Design review of a minibinder against a Vibrio HD domain-containing protein

Target, an HD domain-containing protein from Vibrio: MELASKTYAVEKHGEQRYGSLPYEYHLEMVASIIREYFEGHIFLDSLVNVAYLHDVREDTDTTLEDLLSRFTITESYAVDLLSDEDGSTRKERKTLTYRKFTEFKDLLIKSLTATTKFSDRLANLRHSISQIKDMDEGKAKEKSISKLKMYMNEHQEFVSVYKDFVLSEKLKKDVIEFDFSV

Starting binder: MSKKLANAIEIAVRYLISKNLGASEERADQFMEDLGVEDEDKEEFTESFFATAKEYGVKNEDQ

Computed backbone of the complex, before any changes:
């Protein structure tokens, strides 16, 4: 039986793509990382739900009220806290998003959010490396490498915001010490 | 009590509240394993976990 969180997220994302893949592949990559690092862990079920839902607020018309009517209060607020803030520039959006997280008070909600942020980051980084290694030389490969360099340049600030709230020391280590070489 | 230990207790008790679960020795043991509580801190974790759970109105399932 498929989880309600996955069913809802797949429906809301609809025909949205993750590069050339259905968006469901990205959701499953993040959930799979959670299952890998949290096997037997008491937080596993909540983290898997948040993983499937992590982009519905950012990418769809899903409201916090929609989430609260379907999922736990803690899971709903974790998804809401995950969502990027609006702003006129990329730097402004990141600054506001990081401040929202830093100022948030509930330790459990922050821990679910940060853990999901690290899992999502790891999923994106692993996918980026895999794609680049399979690509022929050309403009598409150069664009992918440029995007990876952007992740690399932003990585230390990202880590500094979330690291203290990540619920797995192994996941924390694997993201902090991620090898960006192709 | 270290900040790391205090945070682990708070996270554990808030999780019980979020799942509408009671406190028990079995759950305390699982939280200590899952939150990486060091051996030298386990007695303090257990005592403080139950005290904090009681303060927050979480039922002790062992009693």
């Amino acid at each position: 039986m498929e989880l309600a969180s996955k069913t809802y997220a797949v429906e809301k994302h609809g025909e949205q793509r993750y590069g050339s893949l259905p968006y469901e592949y990205h959701l499953e990559m993040v959930a799979s990382i959670i299952r890998e690092y949290f096997e037997g862990h008491i937080f596993l079920d909540s983290l898997v739900n948040v993983a499937y839902l992590h982009d519905v607020r950012e990418d769809t018309d899903t409201t916090l009220e929609d989430l609260l009517s379907r999922f736990t209060i803690t899971e709903s607020y974790a998804v809401d806290l995950l969502s990027d803030e609006d702003g006129s520039t990329r730097k402004e959006r990141k600054t506001l998003t990081y401040r929202k997280f830093t100022e948030f008070k509930d330790l459990l909600i922050k821990s679910l959010t940060a853990t999901t942020k690290f899992s999502d980051r790891l999923a994106n980084l692993r996918h980026s490396i895999s794609q680049i290694k399979d690509m022929d030389e050309g403009k598409a490969k150069e664009k992918s490498i440029s995007k990876l360099k952007m992740y690399m340049n932003e990585h230390q600030e990202f880590v500094s915001v979330y690291k203290d709230f990540v619920l797995s020391e192994k996941l924390k280590k694997d993201v902090i010490e991620f090898d960006f070489s192709v | 009590m270290s900040k790391k230990l205090a945070n682990a207790i708070e996270i554990a008790v808030r999780y019980l509240i979020s799942k509408n679960l009671g406190a028990s020795e079995e759950r305390a043991d699982q939280f200590m394993e899952d939150l990486g509580v060091e051996d030298e801190d386990k007695e303090e974790f257990t005592e403080s976990f139950f005290a904090t759970a009681k303060e927050y109105g979480v039922k002790n399932e062992d009693q």

Every structure and binding effect described here was computed, and none was measured.

Mutant 1. With E10T, D34A and E38P, the binder was predicted to bind less avidly than the starting design. In its first helix, Thr10 gave up the packing of Glu10 against target Leu107. In its second, Ala34 met target Phe43, whereas Asp34 had rested on His41 and Ile42 and hydrogen-bonded to the Ile42 backbone. Binder Gln30 also lost its hydrogen bond to the target's Gly40 backbone. Loop position 38 stayed off the interface.

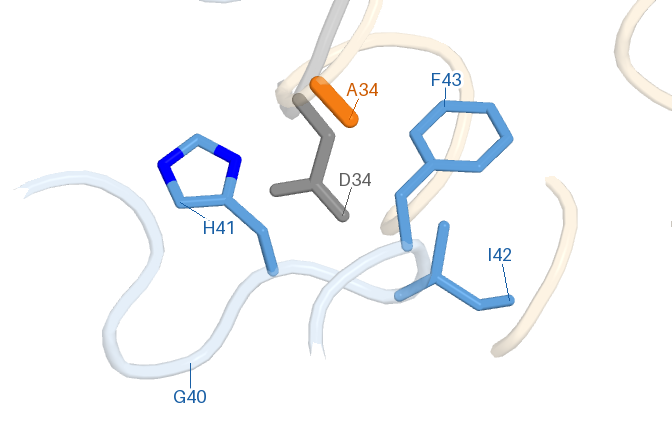
D34A beside target Gly40, His41, Ile42 and Phe43, with the old side chain gray, the new one orange and target residues blue. Only one of the repeated predictions is pictured each time, with dashes for its possible hydrogen bonds; the description keeps to bonds found in a majority of the models.

Mutant 2. The R14S, G36E mutant was compared with the starting design, and its predicted binding was judged better. Ser14 kept contact with target Leu108 but surrendered the salt bridge from Arg14 to target Asp106. In a binder loop, Glu36 packed against target Glu169 despite their like charges, where glycine had made no steady contact. These contacts did not readily explain the gain. This became the current lead.

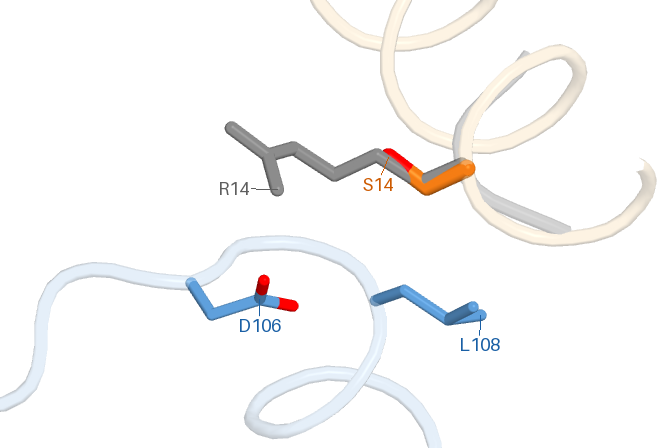
R14S near target Asp106 and Leu108.

Mutant 3. After E10K, D34K and E36R, the model showed a large loss in affinity relative to the current lead, and no reliable bound structure emerged. Acidic binder residues facing target Leu107, His41 and Glu169 had all become basic. Any attraction between Arg36 and Glu169 apparently could not compensate.

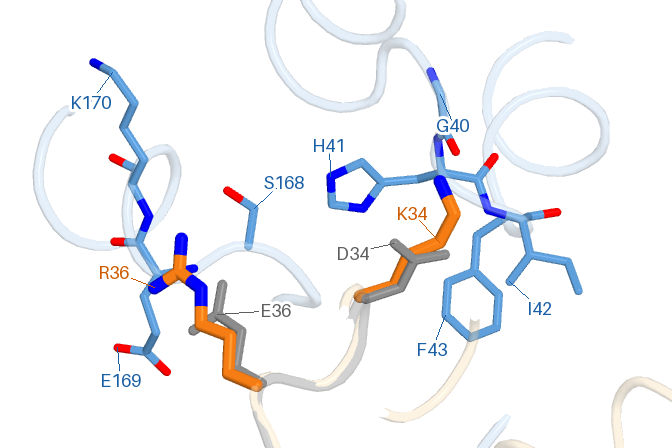
D34K and E36R laid onto the earlier design's pose, near target His41, Ile42 and Glu169.

Mutant 4. According to the model, K19R with D34M likely diminished binding greatly. In the first helix, Arg19 retained the links Lys19 had to target Ser46 and Glu75 and added a salt bridge to Asp45. Met34 packed against target Phe38, His41 and Phe43, but the hydrogen bonds from binder positions 34 and 30 to the target backbone disappeared. The extra packing may have displaced a better polar fit.

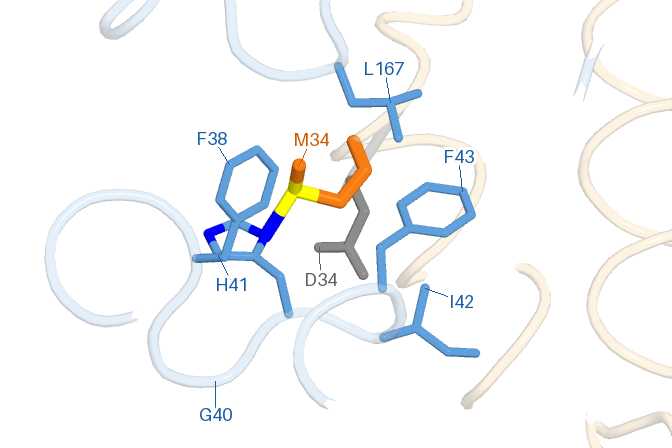
D34M among target Phe38, His41, Ile42 and Phe43.

Mutant 5. Following S14G and D34G, the target was predicted to be bound far worse than by the current lead. Gly14 only grazed target Leu108, and Gly34 only brushed His41 and Leu167. The hydrogen bonds to the target's Ile42 and Gly40 backbone were gone. Glycine also favors flexibility, so both binder helices may have loosened.

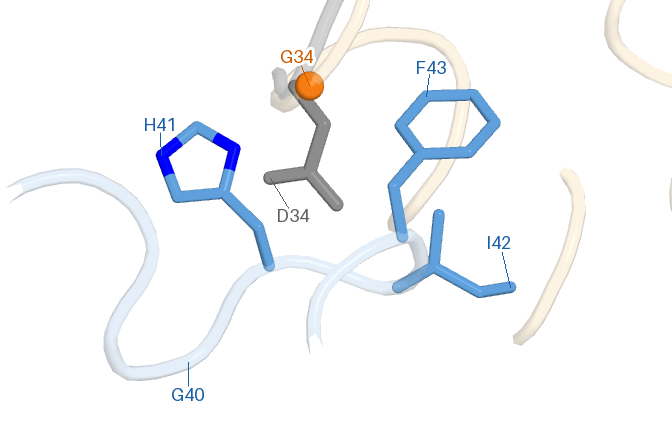
D34G beside target Gly40, His41, Ile42 and Phe43.

Mutant 6. Next came I11A with E26S, which badly hurt predicted binding and left the binder's placement uncertain. Binder Ile11 had packed against target Phe43 and Leu107, whereas Glu26 had no steady contact. The likelier cause was therefore alanine being too small to cover this hydrophobic patch.

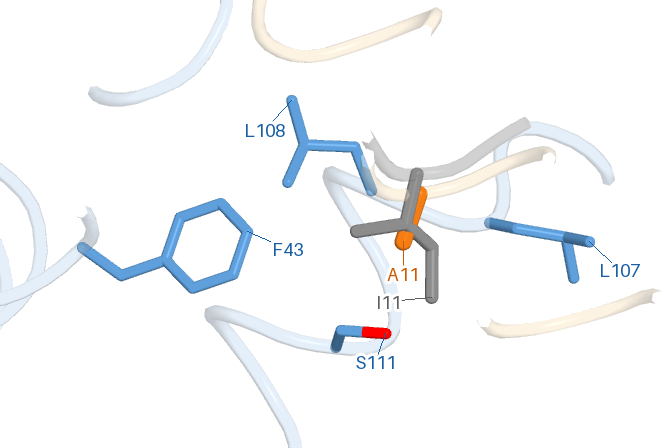
I11A facing target Phe43, Leu107 and Leu108.

Mutant 7. With S14R and K19R, the binder was expected to bind less avidly than the current lead. Arg14 restored the salt bridge to target Asp106, but Arg19 lost the lysine's salt bridge to target Glu75 and only skimmed Ser46. Having kept those links in mutant 4, arginine seemed an inconsistent substitute for lysine despite its matching charge.

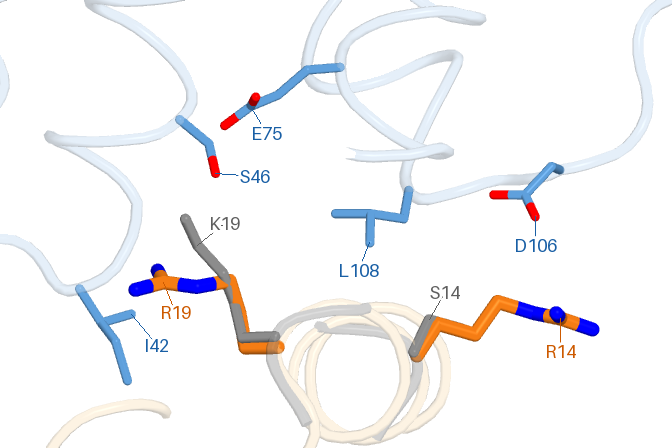
K19R and S14R near target Ser46, Glu75, Asp106 and Leu108.

Mutant 8. The D34S, E36F mutant was set against the current lead, and its computed binding was much worse. Phe36 removed the like-charge pairing and spread over target Leu167, Ser168 and Glu169. Ser34 hydrogen-bonded to target His41, but the bonds to the Ile42 and Gly40 backbone were lost. Broader contact from the binder's loop was not enough to rescue this combination.

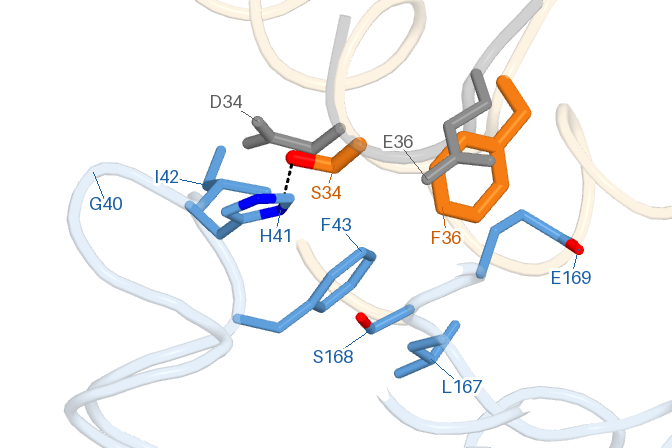
D34S and E36F near target His41, Phe43, Leu167, Ser168 and Glu169.

Mutant 9. After R27L, D29R and D34A, predicted affinity was about level with the current lead, which stayed in place. Along the second helix, Leu27 lightly touched target Ile42, and position 29 remained out of contact. Ala34 packed on target His41 and Phe43, and both bonds to the Ile42 and Gly40 backbone vanished again. Those bonds were thus dispensable here, perhaps because helix-favoring alanine or the accompanying changes compensated.

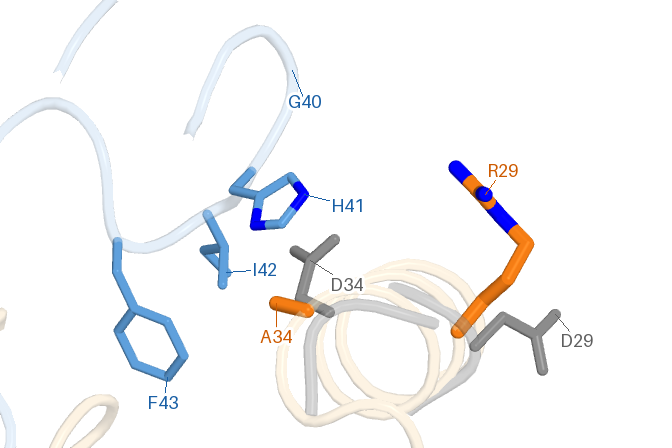
D34A and D29R, shown with target Gly40, His41, Ile42 and Phe43.

Mutant 10. The model suggested that I11M, F31N and E36I sharply diminished binding, and it offered no dependable complex. Binder Ile11 and Phe31 had both pressed on target Phe43, also reaching Leu107 and Ile42 respectively, while Glu36 had lain against Glu169. Flexible methionine and small, polar asparagine probably disrupted this hydrophobic core.

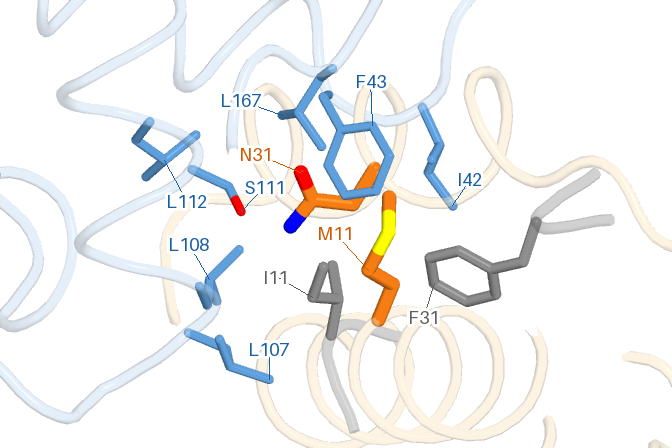
I11M and F31N laid onto the earlier design's pose, near target Ile42, Phe43 and Leu107.

Mutant 11. Following S14I, Y15K and S18N, predicted binding fell far below that of the current lead, with no trustworthy pose. Binder Tyr15 had packed against target Ile42, Phe43 and Leu108 while hydrogen-bonding to the Ile42 backbone. The two serines had made more modest contacts around Leu108. Putting charged lysine in place of the aromatic ring was the most plausible cause.

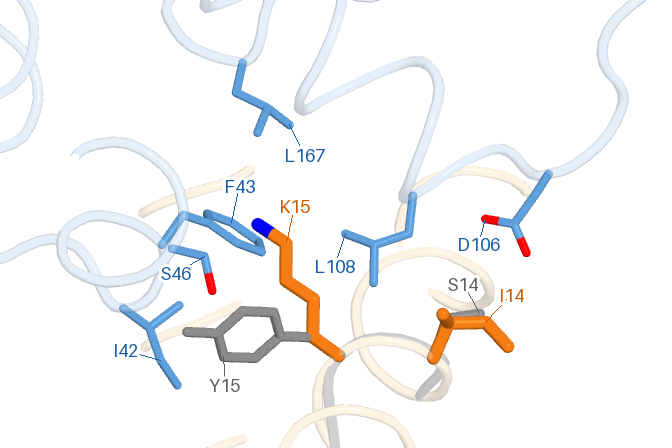
S14I and Y15K laid onto the earlier design's pose, near target Ile42, Phe43 and Leu108.

Mutant 12. E10P and Y15R came next, and they severely hurt predicted binding. The model could not place the binder with confidence. Proline probably distorted the first helix where Glu10 had met target Leu107, and arginine brought charge to the hydrophobic site of Tyr15. Either might have been sufficient.

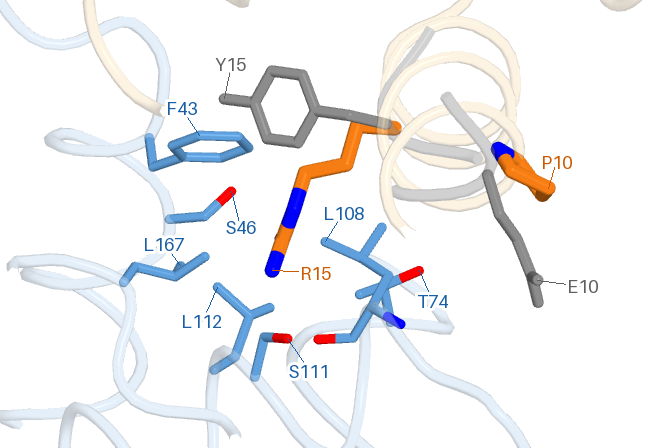
Y15R and E10P laid onto the earlier design's pose, near target Phe43, Ser46 and Leu108.

Mutant 13. With E10W and F31M, the binder was predicted to hold the target less tightly. Despite its bulk, Trp10 made only glancing contact with target Leu107, where Glu10 had packed. Met31 kept target Ile42 but lost Phe43, suggesting that the aromatic ring bridged them better. A new hydrogen bond from binder Glu36 to the target's Glu169 backbone did not make up the difference.

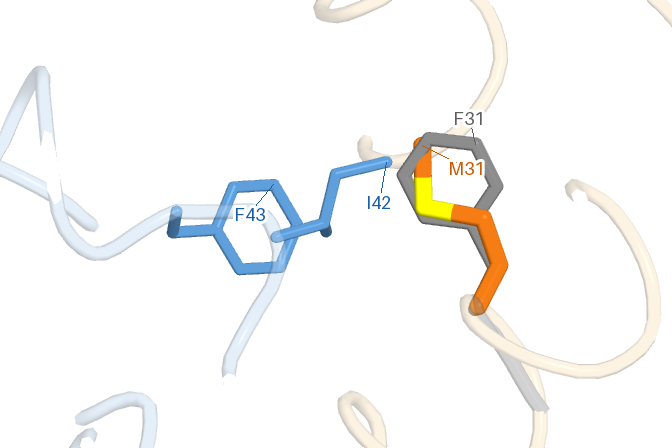
F31M beside target Ile42 and Phe43.

Mutant 14. When the Q30E, E36D mutant was weighed against the current lead, its modelled binding was worse. Glu30 lacked the amide donor of glutamine, lost the hydrogen bond to the target's Gly40 backbone and hardly reached Ile42. The shorter Asp36 stayed near the negative charge of target Glu169 without packing against it, so it may have kept the repulsion without the benefit.

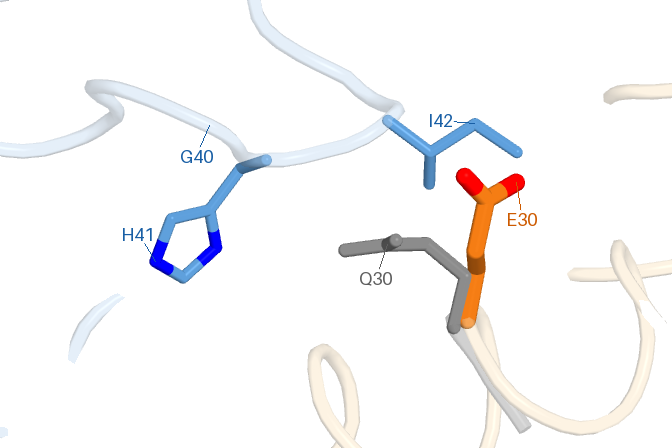
Q30E beside target Gly40, His41 and Ile42.

Mutant 15. After E10V and S18Y, computed affinity dropped steeply. Val10 still packed on target Leu107. Ser18 had only grazed target Thr72, Thr74 and Leu108, whereas Tyr18 packed on Ile73, Thr74 and Leu108 and hydrogen-bonded to Asp106. The contacts did not explain the loss, though the large ring or the helix-disfavoring valine may have introduced strain.

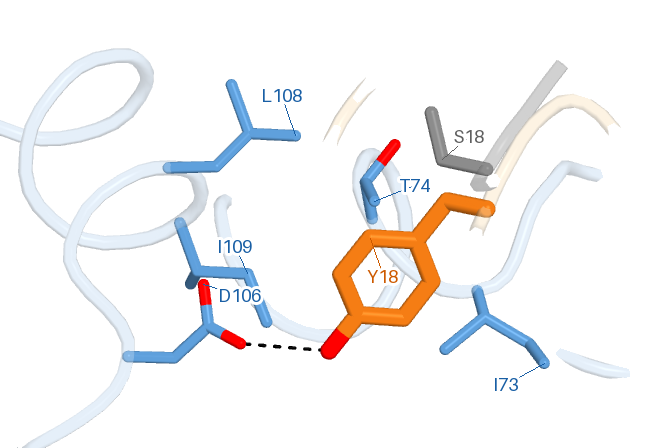
S18Y among target Ile73, Thr74, Asp106 and Leu108.

Mutant 16. By the model's account, Y15R, K19T and D34N likely weakened binding a great deal. Arg15 kept the tyrosine's bond to the target's Ile42 backbone and reached Ser46, but no longer packed on Ile42 or Leu108. Thr19 abandoned target Ser46 and Glu75. Asn34 largely preserved the aspartate's contacts, though binder Gln30 lost its bond to target Gly40. The damage plausibly lay mainly in the first helix.

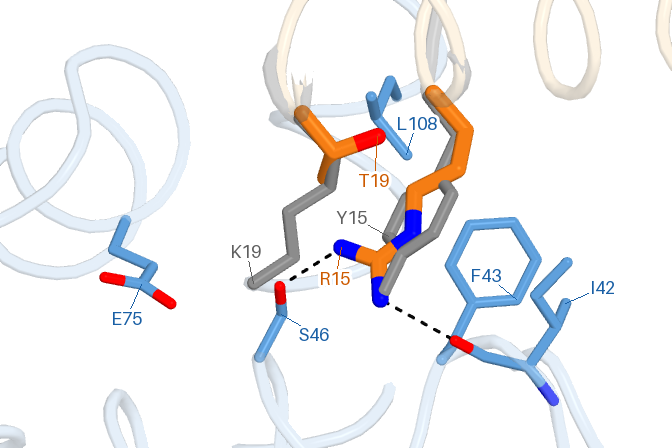
Y15R and K19T near target Ile42, Phe43, Ser46, Glu75 and Leu108.

Mutant 17. Following N7D, A8K and S18D, the target was predicted to be bound better than by the current lead. Asp7 packed on target Leu107 as asparagine had, and position 8 stayed off the interface. Asp18 turned the serine's faint contact into hydrogen bonds with target Thr72 and Thr74, including the Thr74 backbone. Binder Tyr15 left target Leu108, and both it and Lys19 engaged Asp45. This polar network was the likeliest source of the gain, although no change was tested alone. The mutant became the current lead.

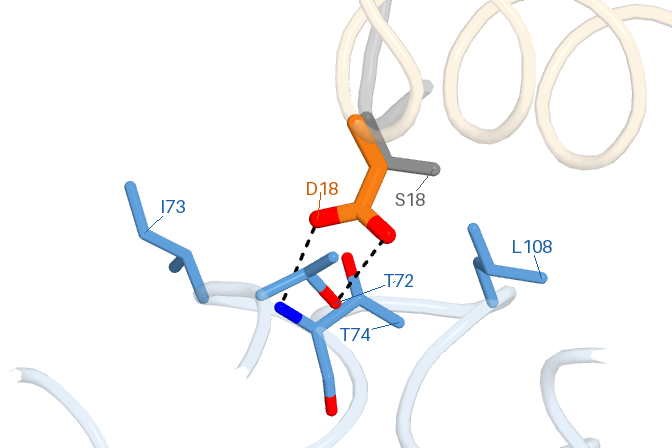
S18D beside target Thr72, Ile73 and Thr74.

Mutant 18. Then came D34E with L35V, which strongly hurt predicted binding. Glu34 kept the aspartate's contacts with target His41 and Ile42, and Val35, like leucine, packed on Phe43. Elsewhere, binder Tyr15 and Lys19 lost target Asp45, Tyr15 returned to Leu108, and Gln30 lost its bond to target Gly40. These conservative changes may have shifted how both helices sat.

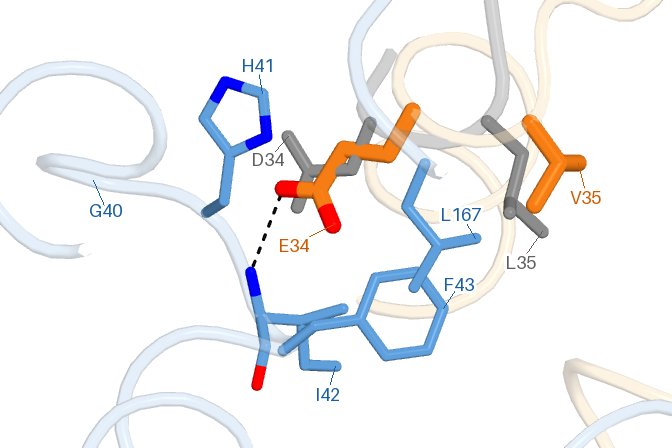
D34E and L35V near target His41, Ile42 and Phe43.

The best design was mutant 17, which carried N7D, A8K, R14S, S18D and G36E. It was predicted to bind far better than the starting design, with a confidently modelled interface.

Final binder: MSKKLADKIEIAVSYLIDKNLGASEERADQFMEDLEVEDEDKEEFTESFFATAKEYGVKNEDQ

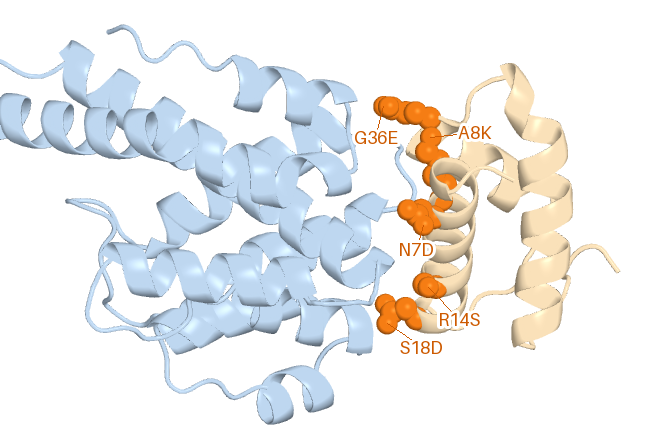
The final complex, with the target pale blue, the binder pale orange and side chains differing from the start as orange spheres.

Overall, the predictions favored a hydrophobic center over target Ile42, Phe43, Leu107 and Leu108, supplied by binder Ile11, Tyr15, Phe31 and Leu35. That meant branched aliphatic side chains at 11 and 35 and aromatic rings at 15 and 31. Every mutant altering one of these fared worse, although always alongside other changes.

Around that center, the predictions favored closely fitted polar groups: Asp18 for target Thr72 and Thr74, Lys19 for Asp45, Ser46 and Glu75, and Gln30 and Asp34 for the backbone of Gly40 and Ile42. Alanine at 34 was tolerated in one combination. Glu10 against target Leu107 was never bettered, and the small Ser14 and acidic Glu36 were favored as a pair.

The predictions argued against positive charge at binder position 15, a bulky ring at 18, replacing Lys19, and glycine or proline within the contacting helices. They also gave little reason to chase added contacts or salt bridges for their own sake, since several mutants gained them and were still predicted to bind worse.